A phenylalanine in a loop of the target, a putative phosphoglycerate mutase from Prevotellaceae, offered both packing and backbone hydrogen bonds to the starting nanobody. All structures and binding outcomes here were computed, and none was measured.

Target: MTTLLLVRHGETVDNVNQILQGQTQGELNETGVEQAEKLARKLSNTHIDAFISSDLQRAEHTCKIIAEAHNKSFVTTPLLRERDWGGFTGEFIPSLKDKVWPDDVETLPQIKQRANLFLNLIAQQYPNQTVLAVGHGIINKAIQSVLYDKEMHEVEKMGNAEVRVLMVKGDWKGEKVKD

Starting nanobody: QVQLVESGGGPVEAGGSLRLSCAASGRTAGGMSFAWFRQAPGKEREFLSVLRRSDGTASIADSVKGRFTMSRDPAKITVYLQMNGLKPEDTAVYYCAALLLVSSDRNLIQSFVNDWGQGTQVTVSS

Structure prediction before any mutation:
């Protein structure tokens, strides 16, 4: 059994401006930094064995703030990256209404595959441990969707710097990842 | 499991340059991070570089900073190590490594390596 503290990165400049960030680095704004610092204080008495983040700067920066408050290093992985929005990357979200999607947008099955690989990784690497992981809106939905066998729309979107506690069984295989 | 094939090694004169390539394949290769290590005769394996972010920036070991750069082909799962100003002490077997987890502590990166290439020999003559 691995306890997963799943976190969405703090607020970014692009979140406020409604820009699709996808797999761009992103930058926490002042509010996002304050959110991460507040979360670090909230967790100061929680035992956390490992800190993991997406390798995108907005997630890495959030994770670094929390891990440093625990006097620990952290690890990064591309498995926790946000959805690759392909040709939509950097667009103003309201302007995309009714547009045809580019062929290069990462599909939901592809995102769910990454989510399942991440769940397998932490179940094997951190048995009986508590792991804090910083991801993004859609990948964090996919992780919960895969873990609880729910549709993506059945998982509520996480707010910036929100934490959800997930329990991952040590024998997790995730063989049910479907299109 | 990822398969890694290094190429581009060989003999080179001191002051010269080489570009090493590492081609990655396998179902999970797209989800991996990549690093370069080397092992000189009689020495422990030494961390050289890891791609820190998707923007192609890399963390480079102090021993080779300013001479070596790491990059990735955005169209392929291929990573490169450009080595300039080569010295006889750079003689080693150079290894490509694939990782699911990259530590923020450079001293721990090797312990997280999931898959190694077979290595490519670089020999620098004076």

Numbering ran sequentially along each chain, without an antibody scheme. That phenylalanine, Phe74, met Ser104 of the binder's CDR3, while binder Leu100 and Val102 hydrogen-bonded through their backbones to target Thr77 and Thr76. Binder Leu101 lay against target Ile52, Val75, Thr77, Leu121 and Tyr126, and CDR2 reached target Gln23 and Gln25.

The binder bearing Ser33Glu/Asp55His was predicted to perform about like its parent, the starting design, which was kept. In CDR2, His55 exchanged packing on target Gln25 for a hydrogen bond to target Glu60. In CDR1, Glu33 sat near the like charge of target Asp55, possibly offsetting any gain.

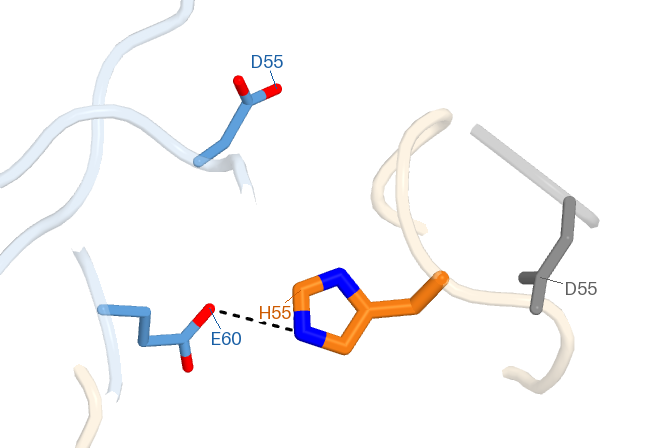
Binder Asp55His near target Asp55 and Glu60, with the old side chain gray, the new one orange and target residues blue. Here and below, any dashes link polar atoms that lie close in one sampled model; the text follows the consensus of the predictions, so the two can differ.

The Thr28Ser/Arg53Gln mutant bound more strongly in the prediction and became the parent. Ser28 in CDR1 gave up a marginal contact with target Leu117. In CDR2, Arg53 had only brushed the target, whereas Gln53 packed on target Pro78, and binder Arg52 gained a hydrogen bond to target Thr76. The shorter side chain may have let CDR2 settle, though neither mutation was tested alone.

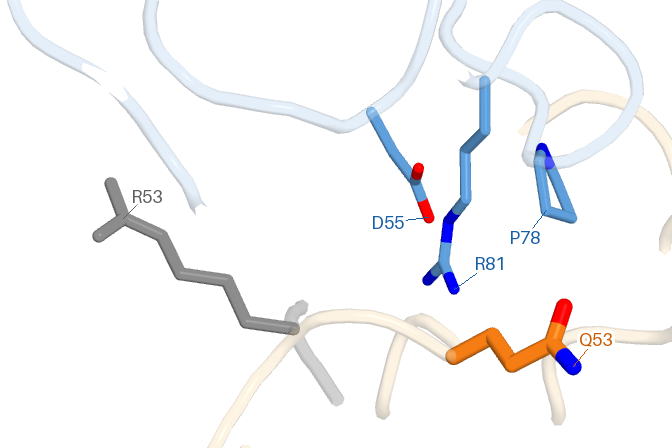
Binder Arg53Gln with target Asp55, Pro78 and Arg81.

The model suggested that Leu100His/Phe112Leu left affinity lower than the parent's. His100 kept the contacts with target Thr77 and Leu121, but put a polar ring against a hydrophobic residue. The smaller Leu112, also in CDR3, only grazed target Val75, where phenylalanine had packed.

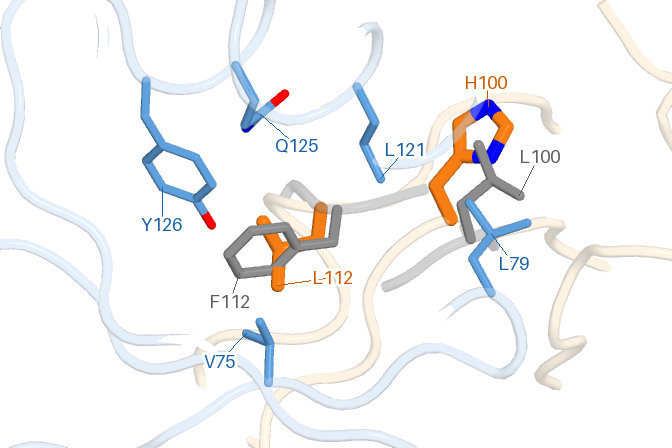
Binder Leu100His/Phe112Leu with target Val75, Leu121 and Gln125.

Ser54Asp/Leu108Phe lowered predicted affinity sharply. Binder Ser54 had hydrogen-bonded to target Gln25 and Asp55, and aspartate held no steady contact, plausibly repelled by the target's carboxylate. Phe108 in CDR3 lost leucine's faint contact with target Ser73.

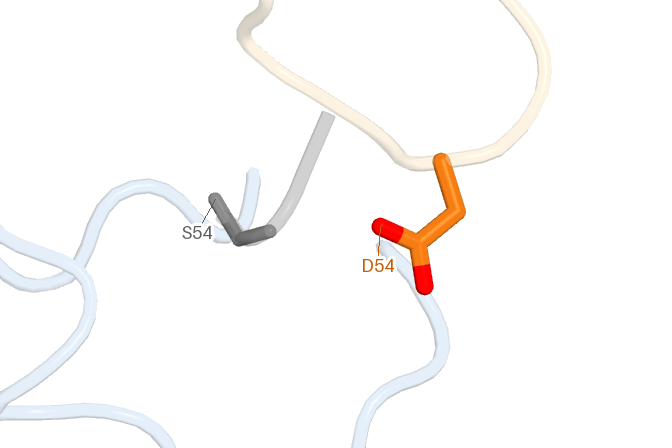
Binder Ser54Asp, with no target residue close enough to draw.

The binder bearing Arg52Met/Leu100Gln underperformed the parent in the model. Arg52 had formed a salt bridge with target Glu60 and a hydrogen bond to target Thr76, and uncharged methionine made neither. Gln100 retained leucine's contacts, though its amide probably suited target Leu121 less well.

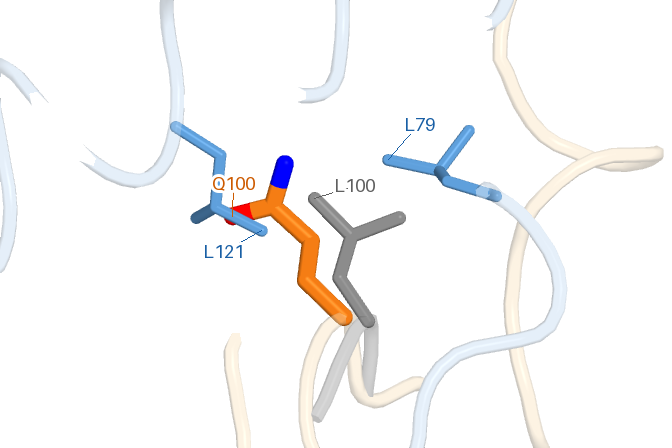
Binder Leu100Gln beside target Leu79 and Leu121.

For Leu101Arg/Phe112Ser, computed binding was far weaker than the parent's, and the mutant could not be placed reliably. Both original residues had packed on target Val75, with Leu101 also covering target Thr77 and Leu121. A charge and a small polar group presumably matched this largely hydrophobic patch poorly.

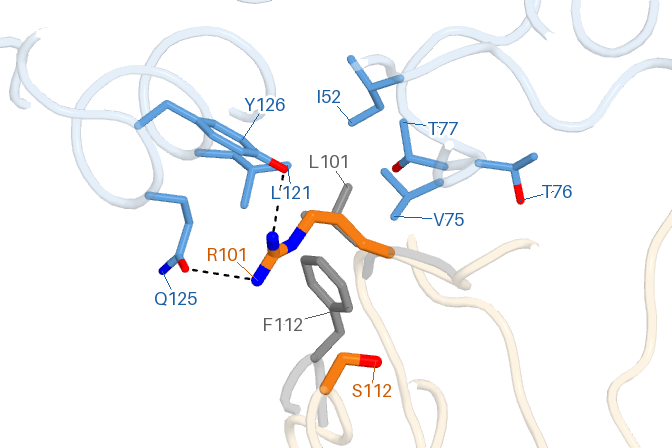
Binder Leu101Arg/Phe112Ser with target Ile52, Val75, Leu121 and Tyr126.

The model put affinity far below the parent's for Leu100Ile/Ser104Lys, again with an uncertain pose. The original residues had hydrogen-bonded to target Thr77 and Phe74. Branching near the backbone at 100 or a long, charged chain at 104 might have disturbed that pairing, but no dependable contacts were available to tell.

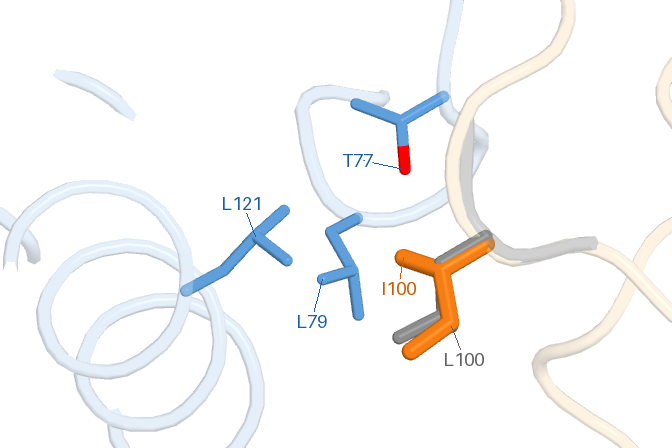
Binder Leu100Ile with target Thr77, Leu79 and Leu121.

Ser54Lys/Asp105His cut predicted affinity steeply. Lys54 formed a salt bridge with target Asp84, and His105 in CDR3 packed on target Ser73, which aspartate had only skimmed. These gains apparently could not replace serine's hydrogen bonds to target Gln25 and Asp55. Both charges had now fared badly at 54, hinting that close fit mattered there.

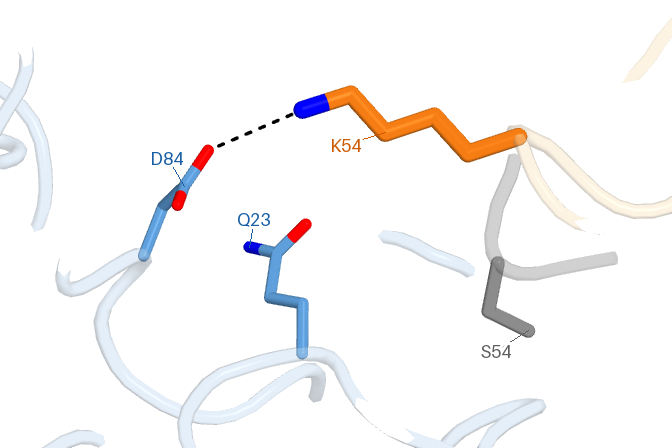
Binder Ser54Lys with target Gln23 and Asp84.

The binder bearing Leu100Phe/Ser103Pro was expected to fall short of the parent. Phe100 added packing on target Leu79, and Pro103, like serine, made only light contact. However, binder Ser104 lost its backbone pairing with target Phe74, perhaps because proline constrained the neighboring chain.

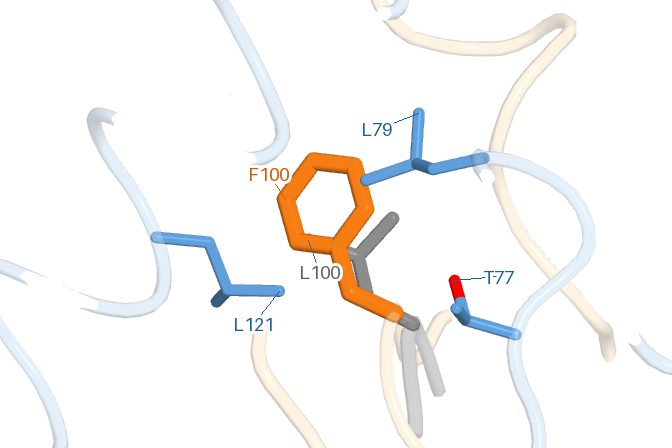
Binder Leu100Phe against target Thr77, Leu79 and Leu121.

The Gly31Ser/Ser103Ala mutant bound less strongly than the parent in the calculation. Ser31 in CDR1 brushed target Leu79 as well as Pro78, and Ala103 stayed loosely beside target Phe74 and Val75. Such small shifts did not explain the decline.

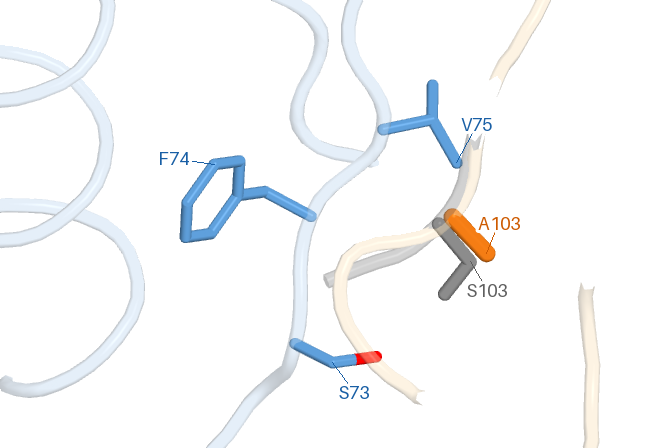
Binder Ser103Ala near target Ser73, Phe74 and Val75.

The model indicated that Gln53Arg/Leu108Val reduced affinity. The restored Arg53 left target Pro78 to pack on target Gln25 and Gln57 and form a salt bridge with Glu60, while binder Arg52 lost its bond to target Thr76. Val108 made no steady contact. The adjacent arginines may have competed for the same surface.

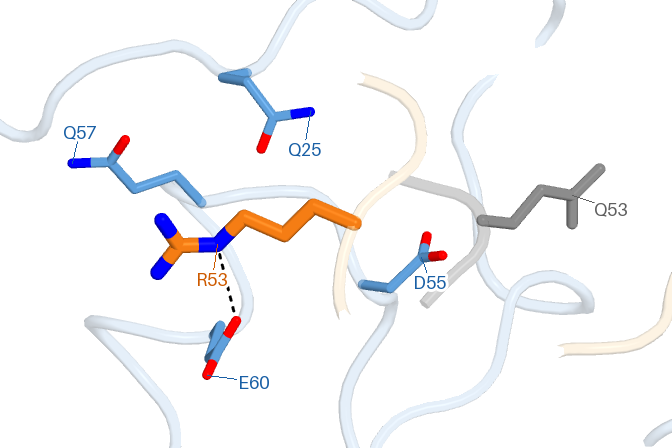
Binder Gln53Arg with target Gln25, Asp55, Gln57 and Glu60.

Arg52Tyr/Phe112Tyr lowered computed affinity. Tyr112 packed on target Val75 as phenylalanine had, but Tyr52 found no lasting partner. The missing salt bridge to target Glu60 seemed the likelier cause.

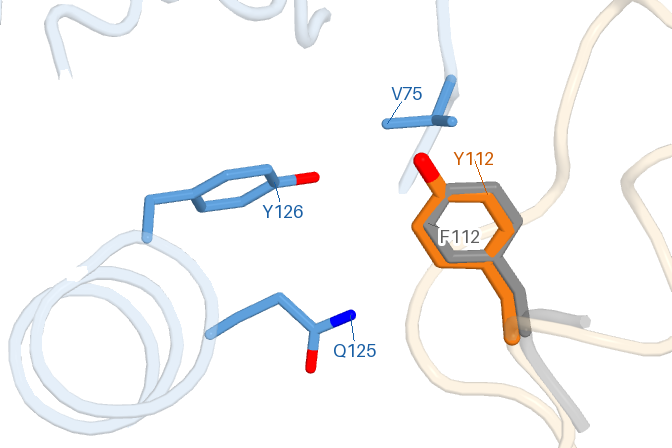
Binder Phe112Tyr with target Val75, Gln125 and Tyr126.

The binder bearing Gly31Phe/Ser33Tyr was predicted to roughly match the parent, which was retained. Where glycine had hardly reached the target, Phe31 packed on target Leu79, Arg114 and Leu117. Tyr33, replacing a serine with no steady contact, hydrogen-bonded to target Asp55 and Thr76 and packed along Thr76 to Pro78. Binder Gln53 lost its hold on target Pro78, but the contacts did not explain why so much added packing brought no gain.

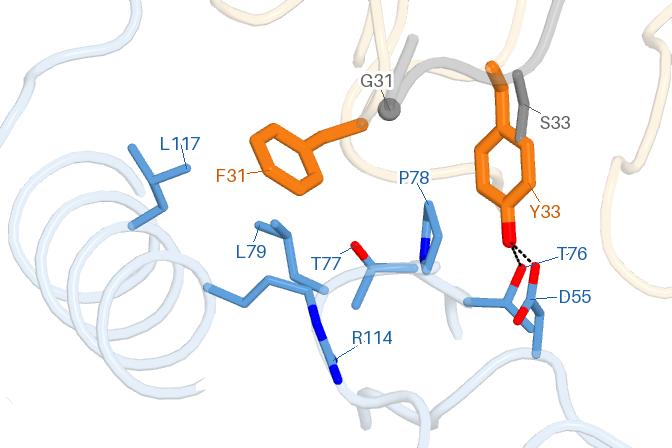
Binder Gly31Phe/Ser33Tyr with target Asp55, Thr76, Pro78, Leu79, Arg114 and Leu117.

For Gln53Ile/Ser54Val, modelled binding was weaker than the parent's. Ile53 lost the packing on target Pro78, and Val54 merely grazed target Gln23 and Arg81. Valine lacked serine's hydroxyl, and the hydrogen bonds to target Gln25 and Asp55 disappeared, suggesting that hydrophobic residues suited this polar region poorly.

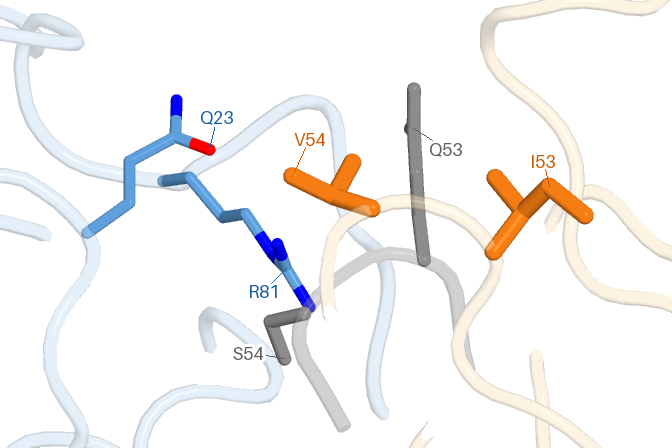
Binder Gln53Ile/Ser54Val near target Gln23 and Arg81.

The model suggested that Val102Trp/Leu108Gln left affinity lower than before. Trp102 kept the backbone bond to target Thr76, and Gln108 remained peripheral. Despite new contacts elsewhere, binder Leu101 came off target Val75 and binder Ser104 lost its backbone pairing with target Phe74, as though the bulky indole had shifted CDR3.

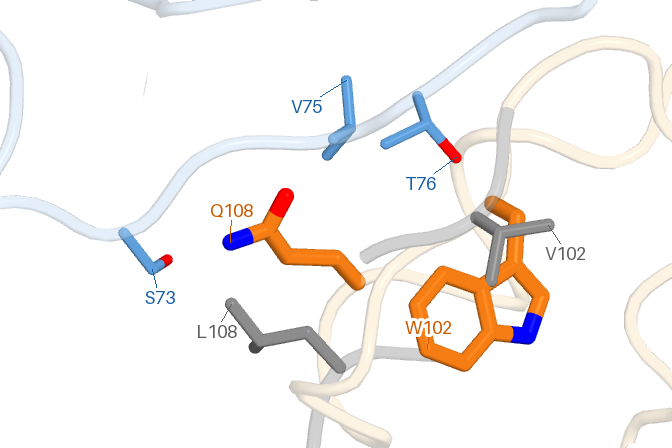
Binder Val102Trp/Leu108Gln with target Ser73, Val75 and Thr76.

Arg52Asn/Asp105Ser decreased predicted affinity. Short, neutral Asn52 only brushed target Asp55, abandoning target Glu60 and Thr76, while Ser105 stayed as loosely placed as aspartate. Together with the methionine and tyrosine results, this pointed to a need for reach and positive charge at 52.

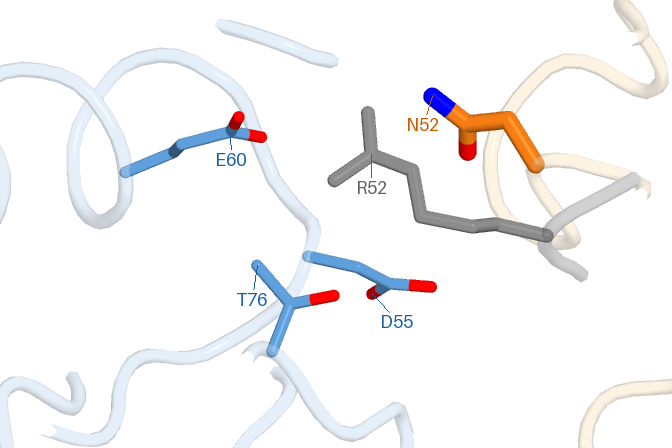
Binder Arg52Asn with target Asp55, Glu60 and Thr76.

The binder bearing Gly31Tyr/Ser104Thr far outperformed the parent in the prediction and replaced it. Tyr31 packed on target Leu79, Arg114 and Leu117, and Thr104 preserved serine's contacts with target Phe74. Binder Arg52 traded target Thr76 for hydrogen bonds to target Gln25 and the Asp55 backbone, and binder Ser54 gained another bond to Gln25. Phe31 had reached the same patch without a net gain, so the ring alone could not be credited. Tyrosine's hydroxyl, threonine's preference for an extended backbone, or keeping the small Ser33 may have contributed.

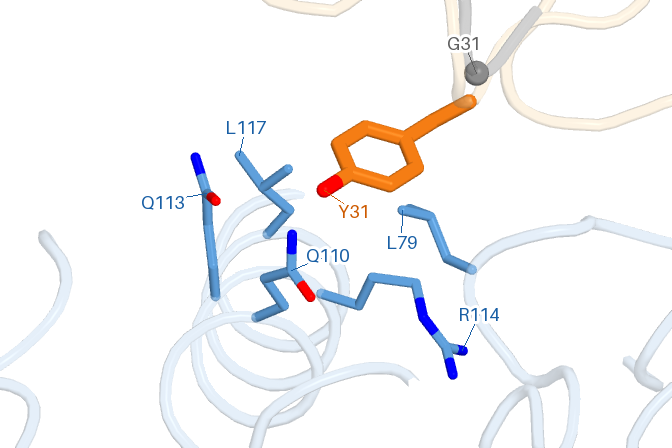
Binder Gly31Tyr with target Leu79, Gln110, Gln113, Arg114 and Leu117.

This mutant was the best overall, carrying Thr28Ser/Gly31Tyr/Arg53Gln/Ser104Thr. Its interface was modelled confidently, and it was predicted to bind far better than the start.

Final nanobody: QVQLVESGGGPVEAGGSLRLSCAASGRSAGYMSFAWFRQAPGKEREFLSVLRQSDGTASIADSVKGRFTMSRDPAKITVYLQMNGLKPEDTAVYYCAALLLVSTDRNLIQSFVNDWGQGTQVTVSS

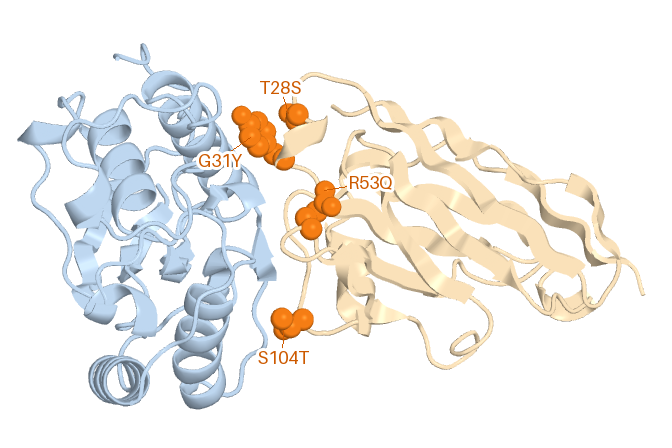
The final complex, with the target pale blue, the binder pale orange and side chains that differ from the start as orange spheres.

With the caveat that mutations always came in pairs, the predictions favored a CDR3 whose backbone at 100, 102 and 104 paired with target Thr77, Thr76 and Phe74. They preferred leucine at binder positions 100 and 101 and phenylalanine at 112 for the hydrophobic surface around target Val75 and Leu121, with valine at 102 and a small hydroxyl residue at 104. In CDR2 they favored Arg52 for target Glu60, a small polar Ser54 for target Gln25 and Asp55, and glutamine over arginine at 53. In CDR1, the best design laid Tyr31 across target Leu79, Arg114 and Leu117. The predictions disfavored charged or polar replacements on the hydrophobic patch, loss of the charge at 52, charged or hydrophobic residues at 54, and proline or bulk that unsettled the CDR3 pairing.